# Refining a minibinder against a DUF4262 protein

The target is a DUF4262 domain-containing protein from Micrococcaceae. Its binding site spans several beta strands and the loops and helices around them.

Target sequence: MYGNAVQFIENPDPTKTFGYTVGLTAHGHPEFLVRGLDMVTTCELLNPLAQRVIATGEIFGHQHTAHYLGQQLLYFMRIPDADAHLLEAVVRYGTAMTALEIHIIDSWPPPPELLAEAARRDGTGCGSDTSWWGRPSAN

The starting design is a helical minibinder of 69 residues: MTKEERRELIIQTIPIYYEYYFEIERQGRTPSVEESVDYVFERVPTKNSPEYTRKFIREYISYLSKLRQ

Here is the predicted structure of the unmutated complex.
């Protein structure tokens, strides 16, 4: 039986924390790696993705996108230095192991000033709908 | 910038940044955030204000560089 395990590597700097799968190589598929998430979120992302590979035969590749949990957009990228990070997968699979790093596109929060500037640009379109402003009712 | 335009810019930024990052690393150094911004900005479409697009790319590359380091 070929299952999946998630390894979680904590770091005092939470941006350097990461998690990865061990088991997808046995199914002819790269392992998954994700950075900067806590353990619960890492497992809630990686375990269902691993089951899509194992149970349904879905194939993820370099520069693919996929929707996850309704509206999350994921981006997958092969990393050339996988053997420096996925140590337990290297122990199990050696040179057969490759990895895709997962980026959760919507999880990065833009700085507030960028959000405010974006809102002003979209909100100048408030003036582009002039039906509200151009028709005083009492005139 | 709309949510979809933000997603598109991020998806274009990631592979261009990492292509540059690993090439410079192969040459024996780590690229600075600013040189990476220059490289990416020259290679993505600018559908909005160039100033806003560059600010966006800088903030996202700063985020990516923290994840790598």
């Amino acid at each position: 039986m070929y299952g999946n395990a998630v390894q979680f590597i904590e770091n005092p700097d939470p941006t350097k924390t990461f998690g990865y799968t061990v088991g997808l190589t046995a199914h002819g598929h790269p392992e998954f790696l994700v950075r900067g998430l806590d353990m619960v979120t890492t497992c809630e992302l990686l375990n269902p993705l691993a089951q899509r590979v194992i149970a349904t035969g879905e194939i993820f590749g370099h520069q693919h996108t996929a929707h996850y949990l309704g509206q999350q957009l994921l981006y997958f990228m092969r990393i050339p230095d996988a053997d420096a990070h996925l140590l337990e997968a290297v122990v199990r699979y050696g040179t057969a192991m490759t990895a895709l790093e997962i980026h959760i596109i919507d999880s990065w929060p833009p700085p507030p000033e960028l959000l405010a500037e974006a809102a002003r640009r979209d909100g100048t379109g408030c003036g582009s709908d002039t039906s509200w402003w151009g028709r005083p009712s009492a005139n | 910038m709309t949510k979809e335009e933000r997603r598109e810019l991020i998806i274009q930024t990631i592979p261009i940044y990492y292509e540059y990052y690993f090439e410079i690393e192969r040459q024996g150094r780590t690229p600075s955030v600013e040189e990476s911004v220059d490289y990416v900005f020259e290679r993505v479409p600018t559908k909005n204000s160039p100033e806003y697009t560059r600010k966006f790319i800088r903030e996202y590359i700063s985020y990516l560089s923290k994840l790598r380091q």

Every structure and outcome here comes from computational prediction, not measurement. Each design is made from the running best, initially the starting design, and compared with it.

## Design 1: Ile14Val

Q: Binder Ile14, in helix 1, rests against target Tyr75 and His103. Is the Ile14Val variant going to bind the target worse?

A: Yes, far worse in the prediction, so it is dropped. No reliable binding pose emerges. Valine is one carbon shorter and may leave this patch underfilled.

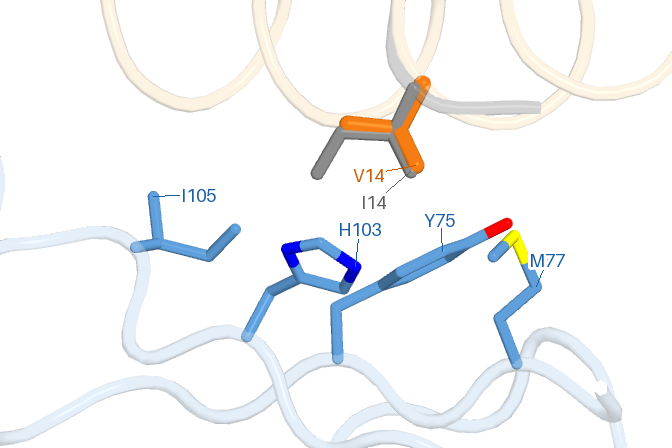
Ile14Val overlaid on the earlier pose, with the old side chain gray, the new one orange, and target Tyr75, Met77, His103 and Ile105 blue. The close-ups each come from a single predicted structure, whose polar contacts are dashed; the discussion ignores those that don't recur across predictions.

## Design 2: Thr2Ile

Q: Thr2, in the binder's opening loop, only grazes target Asp122. Would Thr2Ile make the binder better?

A: Probably not; it looks far worse and is discarded. The binder cannot be placed reliably, which so faint a contact does not explain. Threonine often caps the start of a helix, a job isoleucine cannot do.

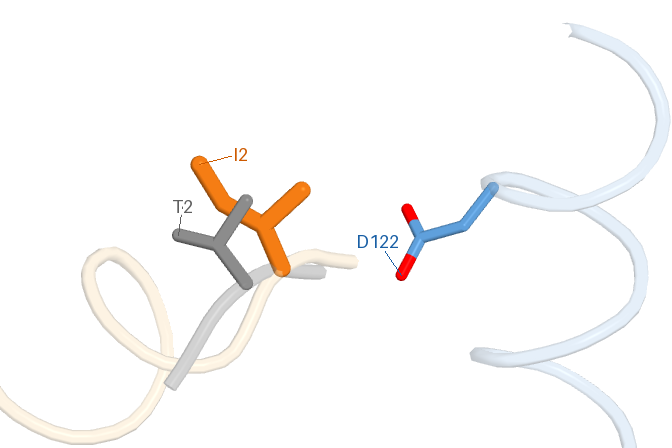
Thr2Ile overlaid on the earlier pose, beside target Asp122.

## Design 3: Pro15Trp, Tyr63Phe, Leu67His

Q: Binder Pro15, in helix 1, touches target Tyr75. In helix 3, binder Tyr63 and Leu67 meet target Trp108 and Arg35, respectively. Would Pro15Trp, Tyr63Phe and Leu67His tighten or loosen the grip?

A: Loosen it greatly, by prediction, so the starting design stays. No convincing complex forms. Tryptophan's bulk may crowd the interface, but any of the replacements could be responsible.

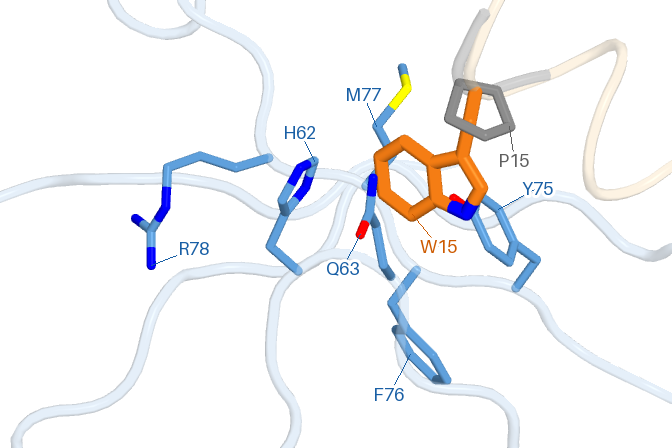
Pro15Trp overlaid on the earlier pose, near target Gln63, Tyr75 and Met77.

## Design 4: Thr13Ile

Q: Binder Thr13, in helix 1, has no lasting target contact. Is the Thr13Ile variant expected to keep, gain or lose binding?

A: It is expected to gain binding, and becomes the running best. Ile13 makes no lasting contact either, but neighboring Ile14 now reaches target Met77. Isoleucine suits a helix better than threonine, so the benefit may be indirect.

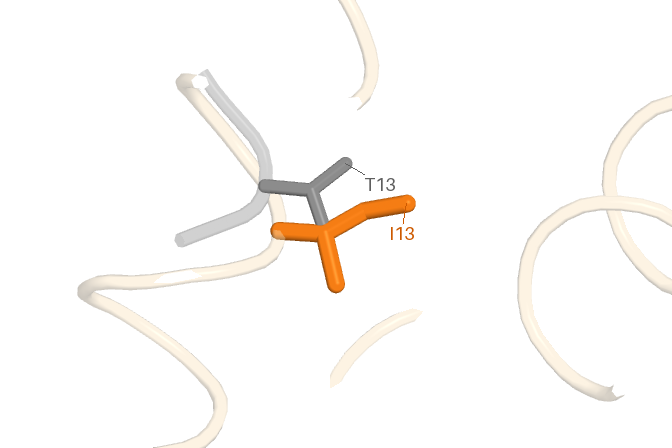
Thr13Ile, with no target residue close enough to draw.

## Design 5: Gln69Phe

Q: Gln69, ending the binder's tail, brushes target Lys16. Does Gln69Phe weaken or strengthen the grip?

A: It strengthens the predicted grip and is carried forward. Phe69 nestles among target Phe18, Leu33, Arg35 and His85, where its ring probably buries more nonpolar surface. The backbones of binder Lys66 and Arg68 gain hydrogen bonds to target Lys16, though binder Ile14 leaves target Met77.

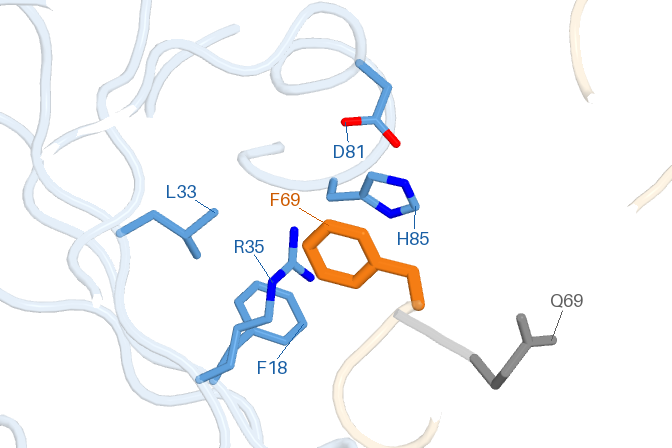
Gln69Phe, with the old binder overlaid on the new pose, near target Phe18, Leu33, Arg35 and His85.

## Design 6: Ile24Ala, Tyr60Gln, Phe69Gln

Q: Binder Ile24, in helix 1, has no lasting target contact; Tyr60, in helix 3, leans on target Trp108; and Phe69 fills its new niche. With Ile24Ala, Tyr60Gln and Phe69Gln, is binding going to be worse?

A: Yes, predicted binding is far worse, and none is kept. There is no dependable pose. Losing both aromatic side chains is a plausible cause, though alanine could also loosen the binder's fold.

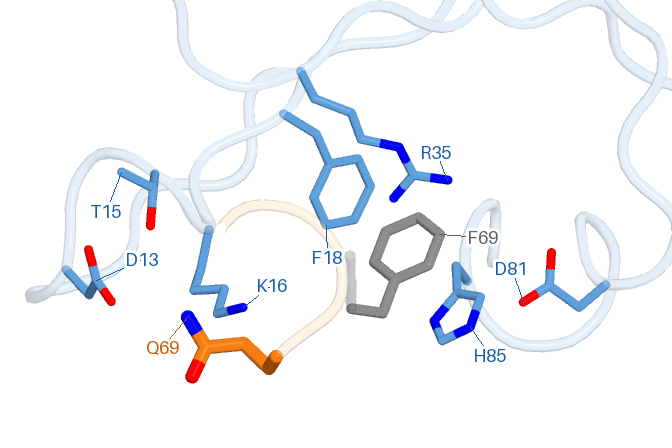
Phe69Gln overlaid on the earlier pose, near target Lys16, Phe18, Arg35 and His85.

## Design 7: Arg6Phe, Tyr18Leu, Phe69Met

Q: In binder helix 1, Arg6 skims target Asp106 and Trp132, while Tyr18 touches target Met77 and His103 and hydrogen-bonds to Glu101. Binder Phe69 occupies its niche. Would Arg6Phe, Tyr18Leu and Phe69Met make the binder better?

A: Probably not; it looks far worse, and the running best stands. The pose shifts, with Phe6 against target Pro110, Leu115, Ala118 and Trp133. However, Leu18 retains only target Met77, and Met69 merely grazes target Lys16. These losses may outweigh the new packing.

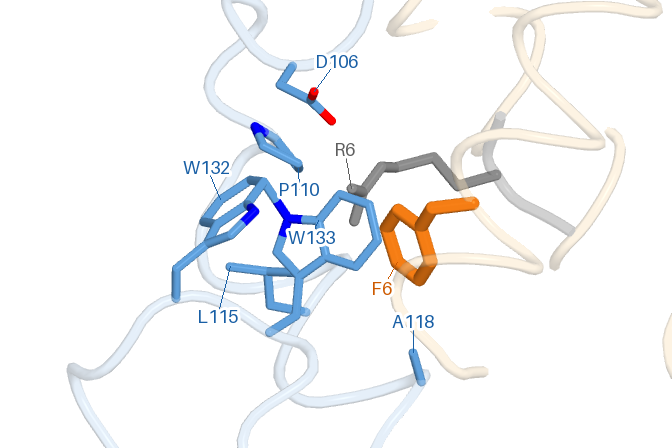
Arg6Phe near target Pro110, Leu115, Ala118 and Trp133.

## Design 8: Lys3Glu, Ile14Leu, Pro15Asp

Q: Along binder helix 1, Lys3 touches target Trp132, Ile14 meets target Tyr75 and His103, and Pro15 shares that tyrosine. Would Lys3Glu, Ile14Leu and Pro15Asp tighten or loosen the grip?

A: Tighten it greatly, by prediction, and all are carried forward. Leu14 adds contact with target Met77, Asp15 hydrogen-bonds to target Gln63 and Tyr75, and binder Arg6 bonds to the backbone of target Trp108. Glu3 sits near like-charged target Asp106. Better packing, new hydrogen bonds and removing a proline from the helix may all help, but their shares cannot be separated.

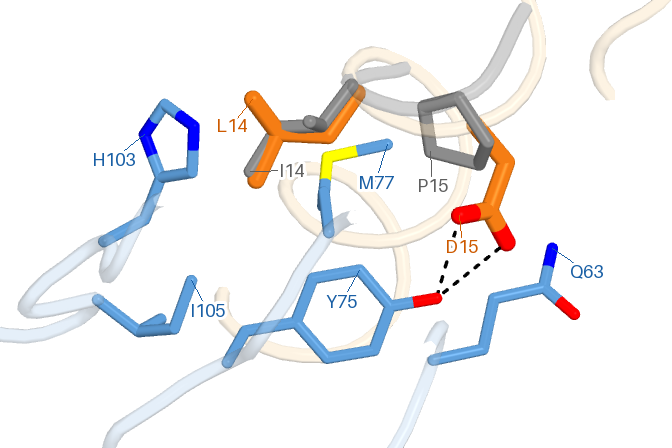
Ile14Leu and Pro15Asp near target Gln63, Tyr75, Met77 and His103.

## Design 9: Phe56Tyr

Q: Binder Phe56, in helix 3, lies against target Trp108 and Leu114. Is the Phe56Tyr variant expected to keep, gain or lose binding?

A: It is expected to lose binding, so phenylalanine stays. Tyr56 hydrogen-bonds to target Trp108 and touches Pro111, but the pose shifts and binder Asp15 loses its bond to target Gln63. Accommodating the hydroxyl seems to disturb the wider fit.

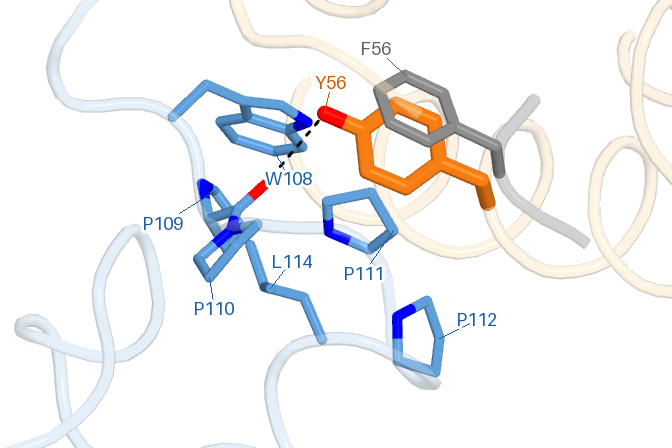
Phe56Tyr near target Trp108, Pro111 and Leu114.

## Design 10: Arg6Lys, Ile13Ala, Phe69Arg

Q: Binder Arg6 bonds to the backbone of target Trp108, binder Ile13 has no lasting contact, and Phe69 sits by target Arg35. Do Arg6Lys, Ile13Ala and Phe69Arg weaken or strengthen the grip?

A: They weaken the predicted grip severely and are dropped. No trustworthy pose remains. Two side chains that helped individually are gone, and Arg69 may also repel target Arg35.

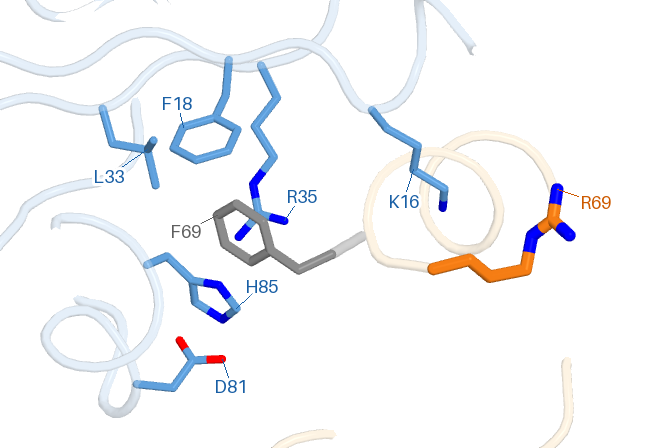
Phe69Arg overlaid on the earlier pose, near target Phe18, Leu33, Arg35 and His85.

## Design 11: Glu3Leu, Leu14His, Tyr18Ser

Q: Binder Glu3 lies near target Asp106. Binder Leu14 covers target Tyr75, Met77 and His103, and binder Tyr18 hydrogen-bonds to target Glu101 and His103. With Glu3Leu, Leu14His and Tyr18Ser, is binding going to be worse?

A: Yes, far worse as modelled, so the running best is unchanged. The binder finds no clear placement. Polar histidine and small serine probably cover the target's strands poorly, though neither is tested alone.

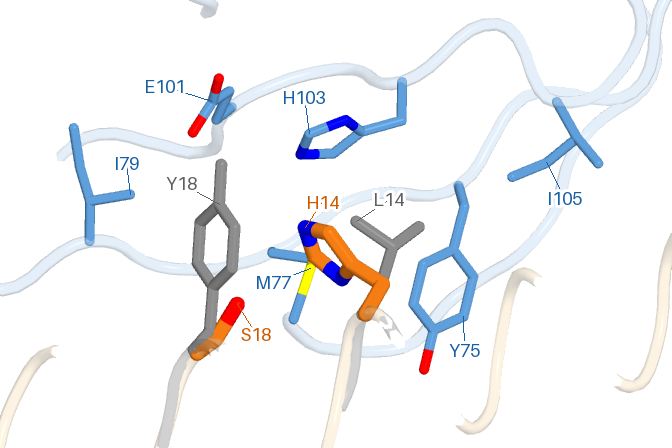
Leu14His and Tyr18Ser overlaid on the earlier pose, near target Tyr75, Met77, Glu101 and His103.

## Design 12: Phe56Ile

Q: Binder Phe56 presses its ring against target Trp108 and Leu114. Would Phe56Ile make the binder better?

A: Probably not; it looks far worse and is set aside. Ile56 holds no lasting contact, and the pose shifts so that binder Ile10 and Leu14 meet target Trp108. Together with Phe56Tyr, this suggests a preference for a flat ring without a polar tip.

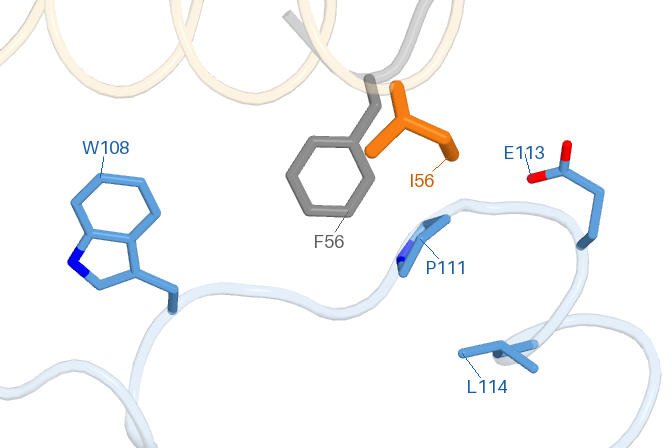
Phe56Ile near target Trp108, Pro111, Glu113 and Leu114.

## Design 13: Lys66Ser

Q: Binder Lys66, in helix 3, hydrogen-bonds through its backbone to target Thr15 and Lys16. Would Lys66Ser tighten or loosen the grip?

A: Neither, according to the prediction, and lysine stays. Ser66 makes the same bonds, presumably because they do not depend on the side chain.

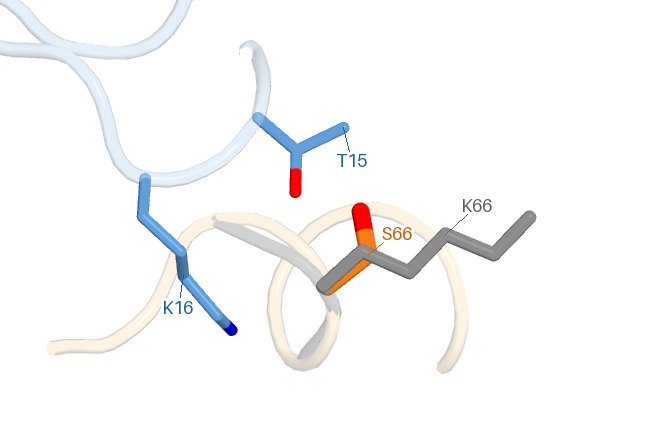
Lys66Ser beside target Thr15 and Lys16.

## Design 14: Arg6Tyr

Q: Binder Arg6 hydrogen-bonds to the backbone of target Trp108. Is the Arg6Tyr variant expected to keep, gain or lose binding?

A: A loss is expected, so arginine remains. Tyr6 bonds to the backbones of target Trp108 and Pro109 and touches Pro110. Yet binder Asp15, Phe56 and Glu59 lose contacts with target Gln63, Leu114 and Trp108, respectively. The local gain apparently costs more elsewhere.

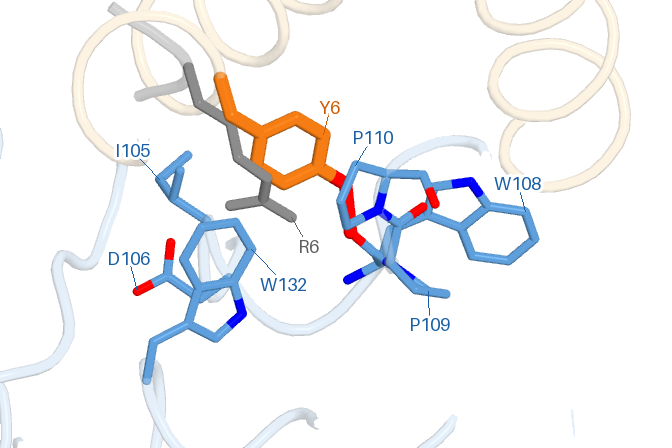
Arg6Tyr near target Trp108, Pro109 and Pro110.

## Design 15: Phe22Gln

Q: Binder Phe22, in helix 1, covers the target loop at Ile79, Pro80 and Asp81. Does Phe22Gln weaken or strengthen the grip?

A: It weakens the computed grip and is not kept. Gln22 touches only target Pro80, and binder Asp15 and Tyr18 lose their bonds to target Gln63 and Glu101. The broad ring probably helps seat this helix.

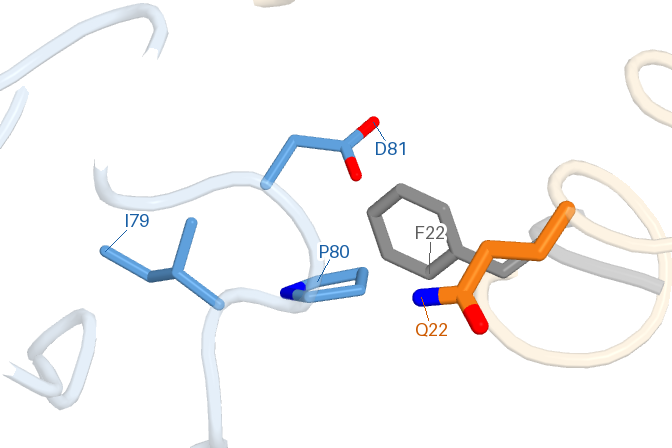
Phe22Gln beside target Ile79, Pro80 and Asp81.

## Design 16: Arg68Leu

Q: Arg68, in the binder's tail, bonds through its backbone to target Lys16 and lies near like-charged target Arg35. Is the Arg68Leu variant going to bind worse?

A: No, predicted binding is about equal, and the running best stays. Leu68 only brushes those residues, and binder Tyr18 and Phe22 slip off target Ile79. Relief from charge repulsion may offset the lost contacts.

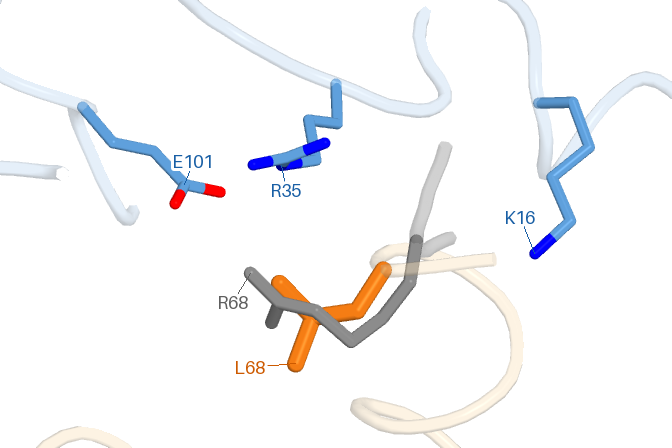
Arg68Leu near target Lys16, Arg35 and Glu101.

## Design 17: Leu14Met

Q: Binder Leu14 fits against target Tyr75, Met77 and His103. Would Leu14Met make the binder better?

A: Probably not; it looks far worse, so leucine is retained. No reliable pose is found. Since valine also fares badly in an earlier design, size and shape seem to matter here beyond being nonpolar.

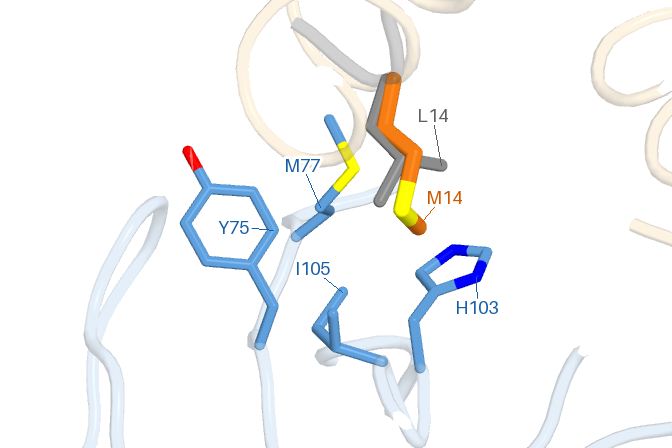
Leu14Met overlaid on the earlier pose, near target Tyr75, Met77, His103 and Ile105.

## Design 18: Lys66Arg

Q: The backbone of binder Lys66 bonds to target Thr15 and Lys16. Would Lys66Arg tighten or loosen the grip?

A: Neither, as modelled, so it is not adopted. Arg66 preserves those bonds, as serine does, again suggesting that the backbone does the work.

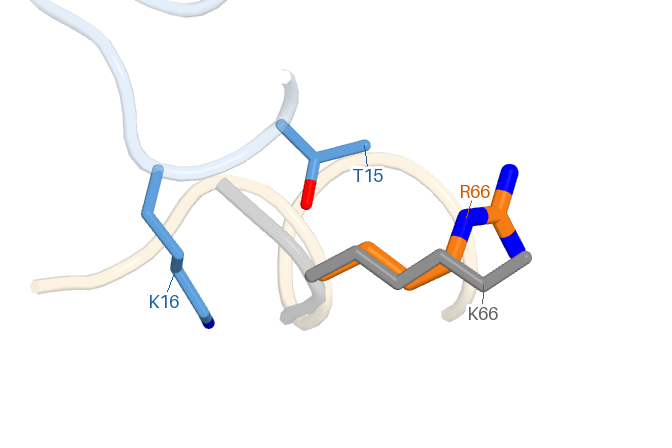
Lys66Arg beside target Thr15 and Lys16.

## The overall best

Design 8 is the overall best, carrying Lys3Glu, Thr13Ile, Ile14Leu, Pro15Asp and Gln69Phe. It is predicted to bind far better than the starting design, with a confidently modelled interface.

Final sequence: MTEEERRELIIQILDIYYEYYFEIERQGRTPSVEESVDYVFERVPTKNSPEYTRKFIREYISYLSKLRF

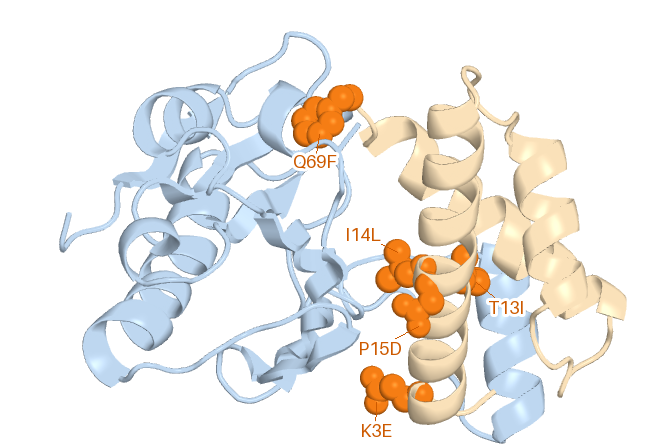
The whole final complex, with the target pale blue, the binder pale orange and side chains that differ from the start as orange spheres.

## What this target wants

Along binder helix 1, the predictions favor a closely fitting branched side chain at 14, leucine in the best design, against target Tyr75, Met77 and His103. They favor phenylalanine at 22 over the target's Pro80 loop, arginine over tyrosine at 6, and isoleucine at 13 as likely indirect support. Binder Asp15 and Tyr18 supply hydrogen bonds to the target's strands, although neither position is tested alone.

Farther along the binder, they favor phenylalanine at 56 against target Trp108 and Leu114, with binder Tyr60 and Tyr63 also meeting that tryptophan. Another phenylalanine, at 69, suits the niche formed by target Phe18, Leu33, Arg35 and His85. Binder positions 66 and 68 tolerate the replacements tried.

The predictions argue against valine or methionine at binder position 14, tyrosine or isoleucine at 56, glutamine at 22 and isoleucine at 2. They also caution against gaining a local contact at the expense of the wider fit.